The target was a DUF3168 domain-containing protein from Kribbella.

Target sequence: MTLRVKFPDPRKVALGILRAEPTSTYGATVKFGTVFPEERKQAAQGLPYVRVSVDSRSGFYPVTATAALRVQVWAASEDKAQDLAELLKAVLLSNPGDANQRGCSEGVGPLPATDPESGSPFAYFTAALRLRPTPL

Starting nanobody binder, numbered sequentially like the target: DVQLQESGGGLVQAGGSLRLSCAASGSHLSRMVVGWWRQAPGKEREFVARIINVINRKLADSVKGRFTISIDSAENTLALQMNRLKPEDTAVYYCFAFSRGKYWGQGTQVTVSS

Folding the sequences together gives this model.
């Protein structure tokens, strides 16, 4: 008998963790997504935007799965983007785990960067998200 | 540079209570993500509780309703009130504080008997 499992979408899991925090955690309303073009306009207008993507996945099926998350943060200034990135990282690293994941490990950053198309500053960091399987 | 010192651990009977304290120097805890992790023998470190911005609390499901986390901003100390303790709460409890860096205390032993 072979156990069949699936692992949840790491982007959706990470967004769930970050979106669950009240506005008072971040000090402002934050927009979250997984895509680039449309949300860049909102960040350029001074409203924070956070993009979650996956650089890689690893693990040993059906027991483990880990996703290398990349979190990019646009805000009104480089300092504001860096500050928000530190808070988002802290939220992920201090999360208690749930039915979908067993917590995050620190990667790199936050580090500053510049969007080559818009010239807007942003910050980014990485984290390793450990996923939980669910039976099929 | 942030320095963290735990106190308040010890031996207690099941059903009892303990209050852990973590004194911080070098920065204000109110500006950090602060909390507690624990590690039982032969197990990985386990999340217990944390606070962001003094008010945004999160606790592990295994301790909800029994543990309370708080910051005393005037004393710059983090507290963990542990009630209705069970033998499975036996562990070394570590205070942590995250900002630009990650800081950990040395740990304090909590042992819950019988």

All structures and effects described here were computed, and none has been confirmed by experiment.

Round 1 made the substitution N56T in the binder's CDR2, where Asn56 lay against target Pro22 and Thr25 and hydrogen-bonded to Ser24 and Thr25. Predicted binding was reduced, and the starting design remained the reference. The variant could not be placed reliably. In this background, the shorter threonine may have been unable to reproduce the asparagine's bonds.

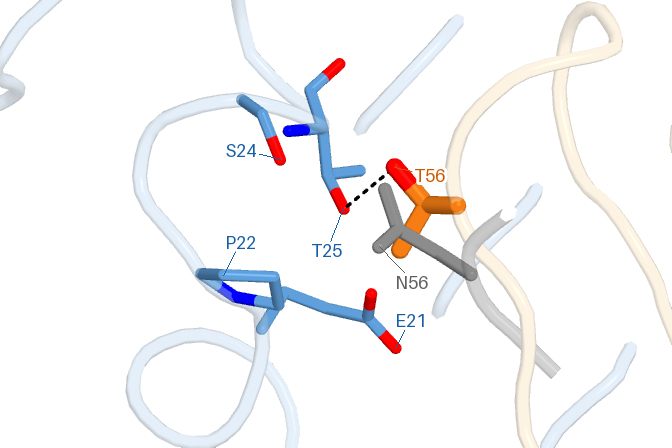
N56T near target Glu21, Pro22, Ser24 and Thr25, with the old side chain gray, the new one orange and target residues blue. These views use one predicted model apiece and draw its polar contacts as dashes; a bond that most other predictions lack is treated as absent in the text.

Round 2 combined F98I, S99R and K102Q in CDR3. Phe98 grazed target Leu93, Ser99 grazed target Glu86, and Lys102 formed a salt bridge with target Glu106. The predicted effect was positive, and this variant became the reference. Ile98 packed against target Ala90 and Leu93, Gln102 also rested on Leu93, and Arg99 found no lasting partner. Better coverage of this nonpolar helix face may have outweighed losing both the salt bridge and binder Arg50's hydrogen bond to target Ser94.

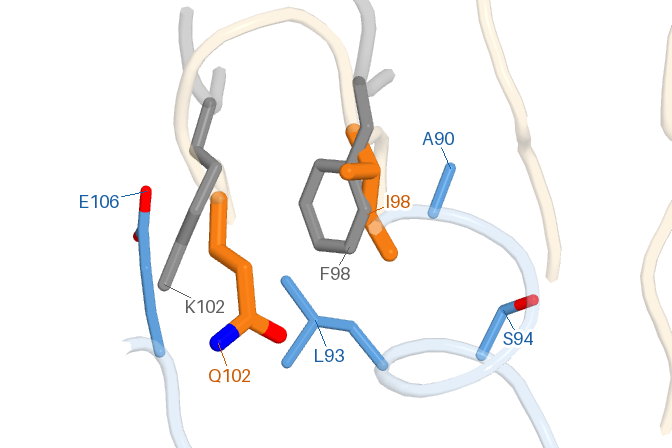
K102Q and F98I with target Ala90, Leu93, Ser94 and Glu106.

Round 3 tested I55L, R100F and G101A. Ile55 and Gly101 only brushed target Ser24 and Glu106, respectively, while Arg100 lay against target Glu86. The variant was expected to be a weaker binder and was dropped. No dependable pose emerged. Replacing a positive side chain with an aromatic ring beside a glutamate was a plausible cause, though it was not tested alone.

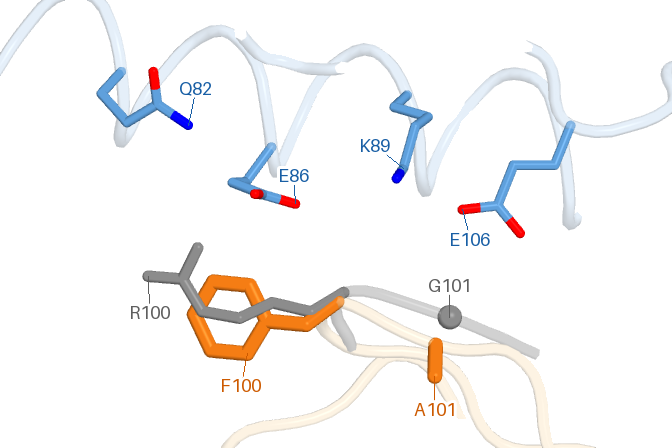
R100F and G101A laid onto the reference pose, near target Glu86, Lys89 and Glu106.

Round 4 brought together H28D, N53L and N56T. His28 in CDR1 had no stable contact, Asn53 hydrogen-bonded to the backbone of target Thr25, and Asn56 bonded to target Ser24 and Thr25. Predicted binding was improved, and all three were carried forward. Asp28 stayed free, Leu53 packed on target Leu87, and Thr56 bonded to target Glu21 and Thr25 while touching Pro22. Binder Arg50 gained hydrogen bonds to target Ser94 and to the backbone of Val91 and Ser94. Since N56T alone had been unfavorable, its effect apparently depended on its surroundings, perhaps on the new leucine pairing.

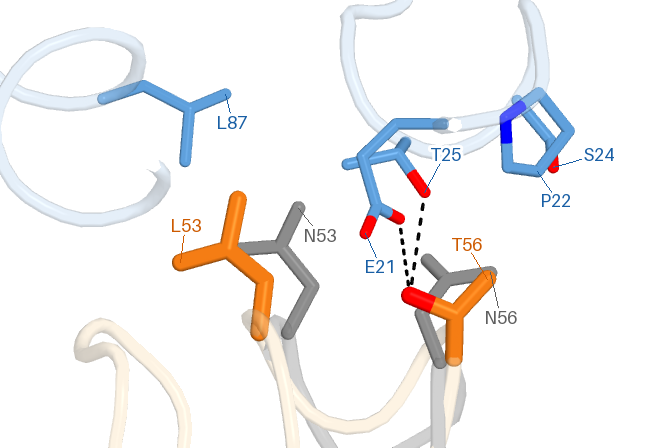
N56T and N53L with target Glu21, Pro22, Ser24, Thr25 and Leu87.

Round 5 tried M32L at a CDR1 position that had no consistent contact with the target. The predicted effect was negative, so Met32 stayed. Leu32 made no contact either. Binder Arg100 gained a backbone hydrogen bond to target Lys89, but Arg50 lost its bonds to the target backbone and Ile52 left target Glu21. The effect was presumably indirect, perhaps through the shape of the loop.

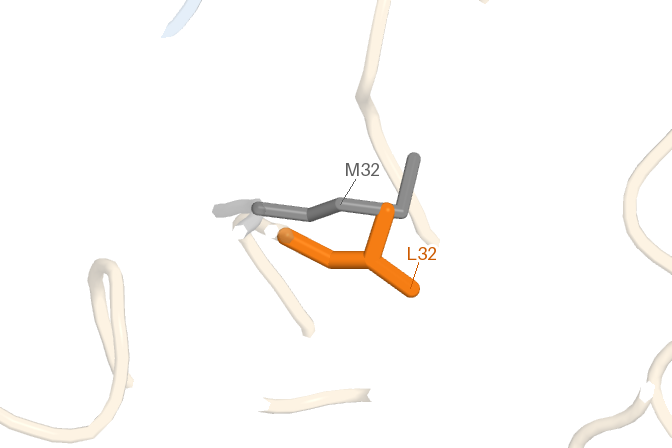
M32L, with no target residue close enough to be drawn.

Round 6 introduced I55E, replacing an isoleucine that now rested on target Ser24 and Thr25. Predicted binding was reduced, and the reference held. Glu55 settled on nothing, binder Arg50 lost its bonds to the target backbone, and Thr56 lost its bond to target Glu21. A carboxylate probably preferred solvent to the small surface that isoleucine had covered.

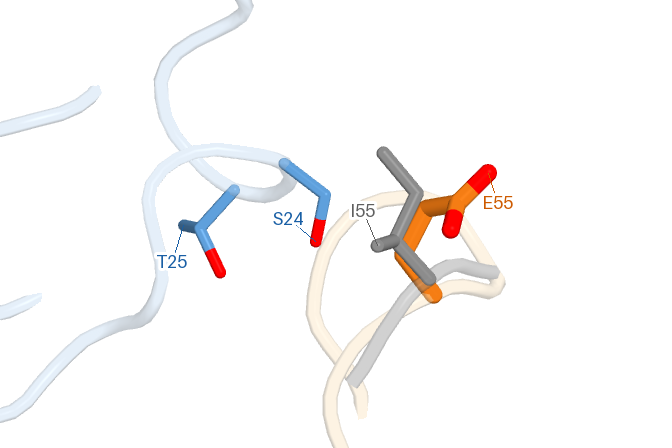
I55E beside target Ser24 and Thr25.

Round 7 made V33N in CDR1, where Val33 sat against target Ala90. This variant was expected to be a much weaker binder and was discarded. Asn33 still touched Ala90, but binder Arg50's bonds to the target backbone and Ile52's contact with target Glu21 disappeared. Pressing a polar amide against a methyl group likely cost hydration without supplying a hydrogen bond in return.

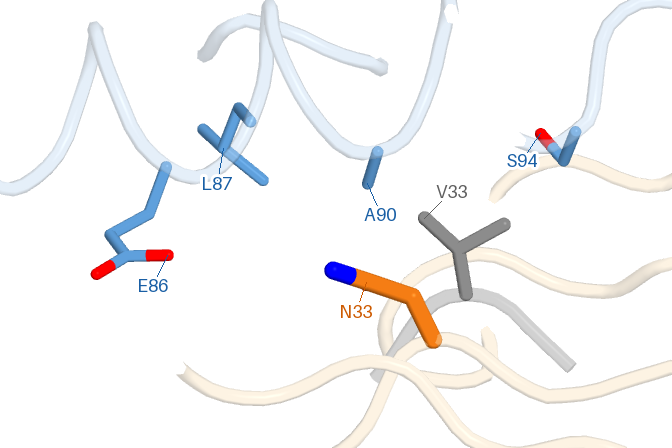
V33N with target Glu86, Leu87, Ala90 and Ser94.

Round 8 combined R50H, I52Q and R100H. Arg50 formed a salt bridge with target Glu21, packed on Ser94 and hydrogen-bonded to Val91 and Ser94. Ile52 lay on target Glu21 and Thr25, and Arg100 paired with target Asp83 while packing and backbone-bonding to Glu86. The predicted effect was strongly negative, and none was kept. The complex had no reliable pose. Histidine is shorter than arginine and mostly uncharged, so it probably could not sustain either salt bridge.

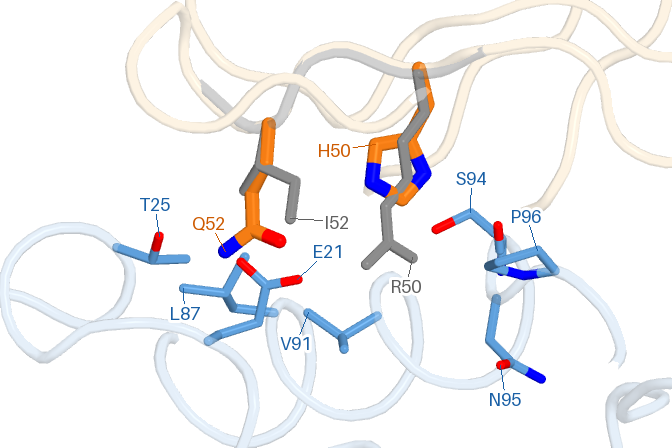
I52Q and R50H laid onto the reference pose, near target Glu21, Thr25, Val91 and Ser94.

Round 9 tested I55E, K58L and Q102K. Ile55 covered target Ser24 and Thr25, Lys58 lay on target Pro96, and Gln102 skimmed target Leu93 and Glu106. Predicted binding was greatly reduced, leaving the reference in place. Glu55 again lacked a partner, Leu58 kept the Pro96 contact, and Lys102 bonded to the Leu93 backbone. Binder Arg100 gained a salt bridge with target Glu86, but Arg50 lost its bonds to the target backbone and its packing on Ser94. The drop exceeded that of I55E alone, suggesting that at least one other substitution contributed.

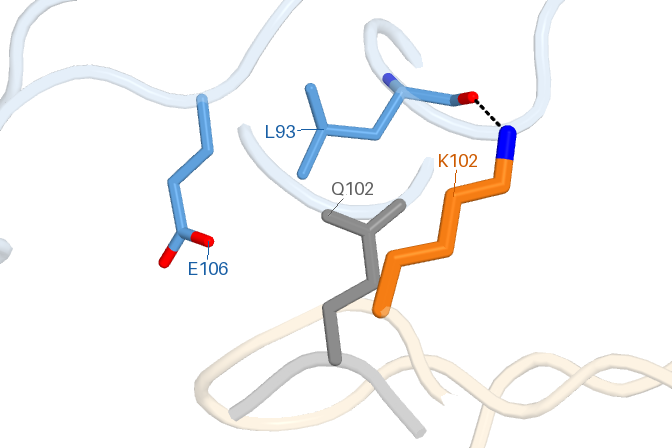
Q102K with target Leu93 and Glu106.

Round 10 made I52V, shortening a CDR2 side chain that touched target Glu21 and Thr25. The variant was expected to be a stronger binder and became the reference. Val52 retained only the Glu21 contact. Binder Leu53 now reached target Thr25, while Thr56 packed on target Glu21 and gave up its bond to Thr25. Removing a single carbon may have let the neighboring residues settle more comfortably.

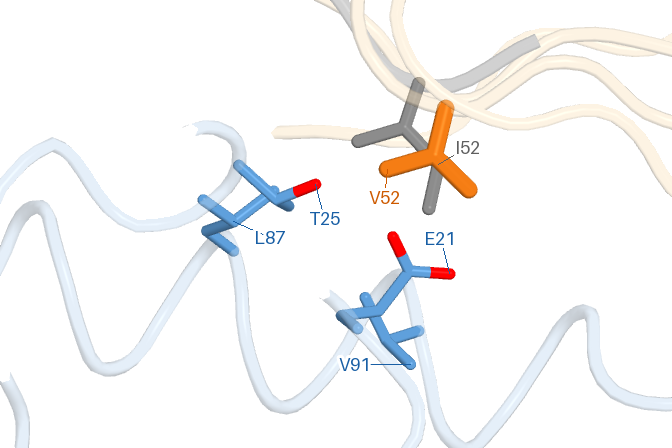
I52V with target Glu21, Thr25, Leu87 and Val91.

Round 11 combined R50T, L53N and R100L. Arg50 bridged target Glu21 to Val91 and Ser94, Leu53 lay on target Thr25 and Leu87, and Arg100 engaged target Asp83 and Glu86. Predicted binding fell sharply, and the variant was set aside. Its placement was uncertain. Two positive charges and a nonpolar contact were removed together, so their shares of the loss could not be separated.

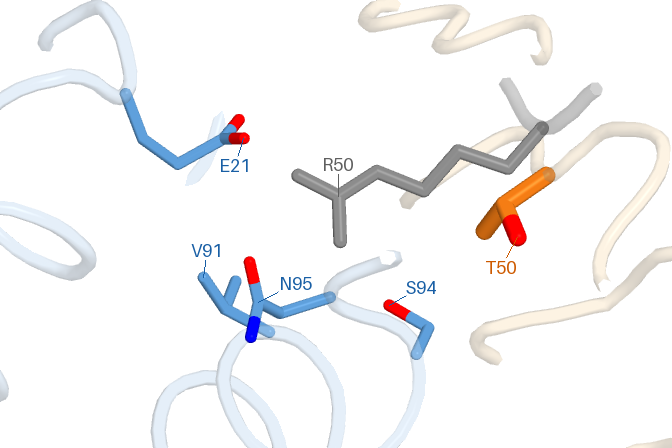
R50T with target Glu21, Val91, Ser94 and Asn95.

Round 12 tried V54N, K58A and G101R. Val54 and Gly101 had no persistent contacts, and Lys58 rested on target Pro96. The predicted effect was positive, and all three entered the reference. Asn54 and Arg101 remained free, and Ala58 only brushed Pro96. Binder Ile55 left target Thr25, Thr56 stopped packing on target Glu21, and Arg100 lost its backbone bond to target Glu86. These contacts did not explain the gain.

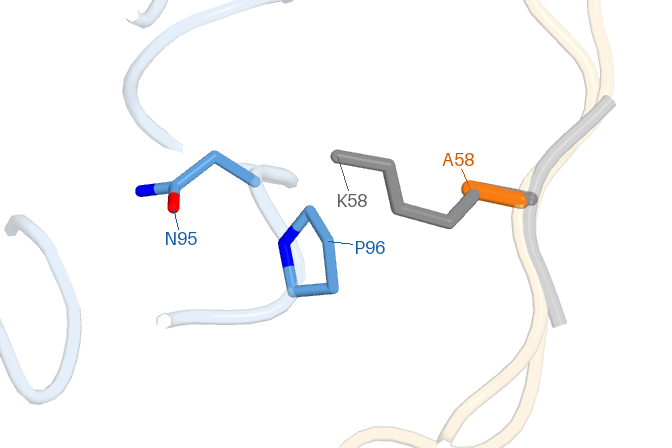
K58A beside target Asn95 and Pro96.

Round 13 introduced L53I, I98T and R99S. Leu53 packed on target Leu87, Ile98 on target Ala90, and Arg99 lay at the fringe of target Asp83, Glu86 and Leu87. A much weaker binder was expected, and the reference stood. Ile53 touched Thr25 and Leu87, Thr98 still met Ala90, and Ser99 grazed Glu86. With contacts so similar, the cost may have come from a hydroxyl beside Ala90 or from less positive charge near the acidic residues.

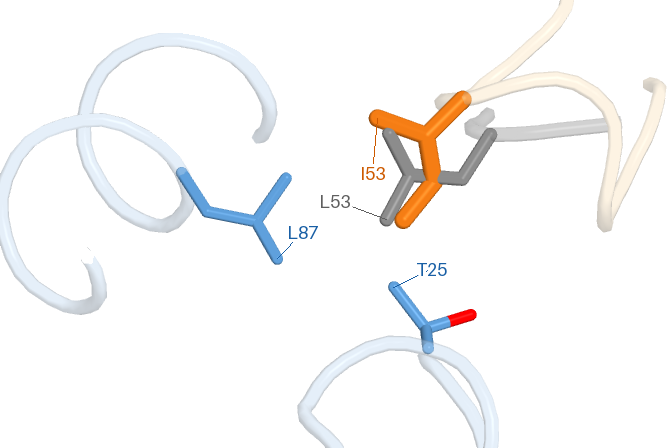
L53I with target Thr25 and Leu87.

Round 14 tested R50H, L53F and Q102V. Arg50 held target Glu21, Val91 and Ser94, Leu53 met target Leu87, and Gln102 lay on target Leu93 while hydrogen-bonding to Glu106. The predicted effect was strongly negative, and all three were rejected. No trustworthy pose was found. Losing Arg50 was again a likely cause, although phenylalanine's bulk and valine's lack of a polar group could have added to it.

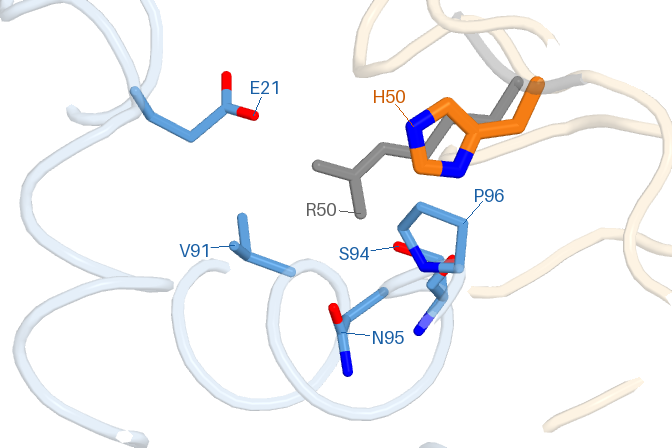
R50H with target Glu21, Val91, Ser94, Asn95 and Pro96.

Round 15 combined V33E, I98T and R99S. Val33 and Ile98 both packed on target Ala90, and Arg99 loosely bordered target Asp83, Glu86 and Leu87. Predicted binding was greatly reduced, and nothing was carried forward. The variant could not be positioned with confidence. Both partners of Ala90 had become polar, which probably suited its methyl group poorly, and the added negative charge lay near an already acidic surface.

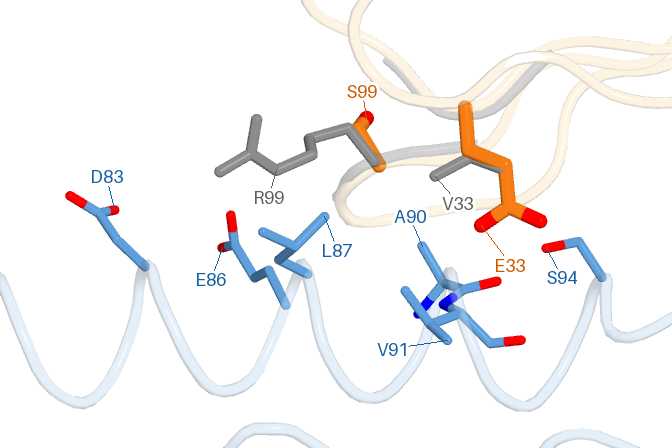
R99S and V33E laid onto the reference pose, near target Asp83, Glu86, Leu87 and Ala90.

Round 16 made R50I alone, replacing the arginine that paired with target Glu21 and bonded to Val91 and Ser94. The variant was expected to be a far weaker binder, so Arg50 stayed. No credible pose remained. Isoleucine has neither charge nor side-chain hydrogen-bond donors, and this isolated change supported the inference that losing Arg50 had harmed the earlier combinations.

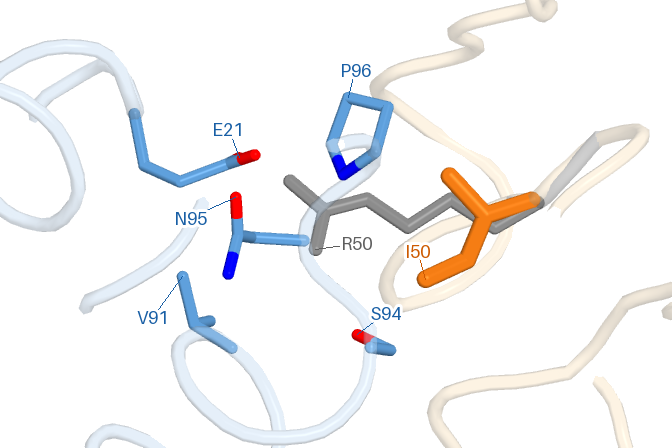
R50I laid onto the reference pose, near target Glu21, Val91, Ser94 and Asn95.

Round 17 tried T56Y, where Thr56 hydrogen-bonded to target Glu21 and rested on Pro22. The predicted effect was strongly negative, and Thr56 was retained. The binding position became uncertain. A tyrosine ring was probably too large for a site that had accommodated asparagine and threonine.

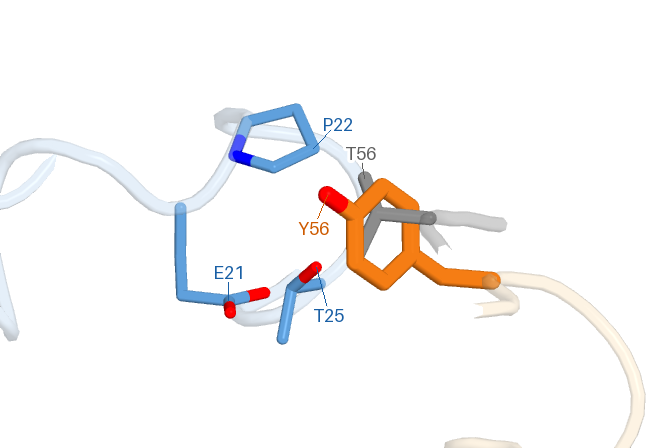
T56Y with target Glu21, Pro22 and Thr25.

The best design overall came from round 12 and carried H28D, I52V, N53L, V54N, N56T, K58A, F98I, S99R, G101R and K102Q. Its predicted binding was greatly improved over the start, with a confidently modelled interface.

Final sequence: DVQLQESGGGLVQAGGSLRLSCAASGSDLSRMVVGWWRQAPGKEREFVARIVLNITRALADSVKGRFTISIDSAENTLALQMNRLKPEDTAVYYCFAIRRRQYWGQGTQVTVSS

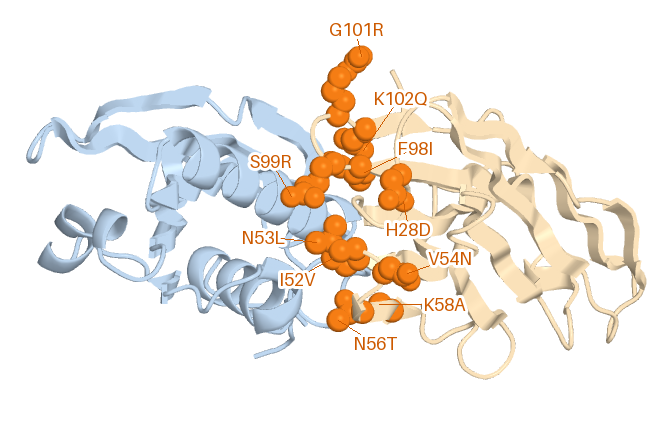
The whole final complex, with the target pale blue, the binder pale orange and side chains that differ from the start as orange spheres.

The predictions favored a binder that covered the target helix from Glu86 to Ser94 and held the nearby Glu21 loop. Binder Arg50 linked the two, pairing with target Glu21 and hydrogen-bonding to Val91 and Ser94. Nonpolar side chains suited the helix face: binder Val33 and Ile98 on target Ala90, and Leu53 on Leu87. Binder Phe96 and framework Phe47 covered target Ser94 and Pro96, respectively, but were never varied. Compact residues suited the loop, with binder Val52 against target Glu21 and Thr56, in the company of Leu53, bonding to Glu21 beside Pro22. At the edges, the best design kept Arg100 by target Glu86 and Gln102 across target Leu93 and Glu106, though neither position was tested alone.

The predictions disfavored replacing binder Arg50, a polar residue at 33, a bulky ring at 56, glutamate at 55 and leucine at 32. Combinations that removed Arg100, or paired Thr98 with Ser99, also fared poorly. Added polar contacts were not enough in themselves, since several variants gained one while loosening Arg50's hold and were predicted to bind more weakly.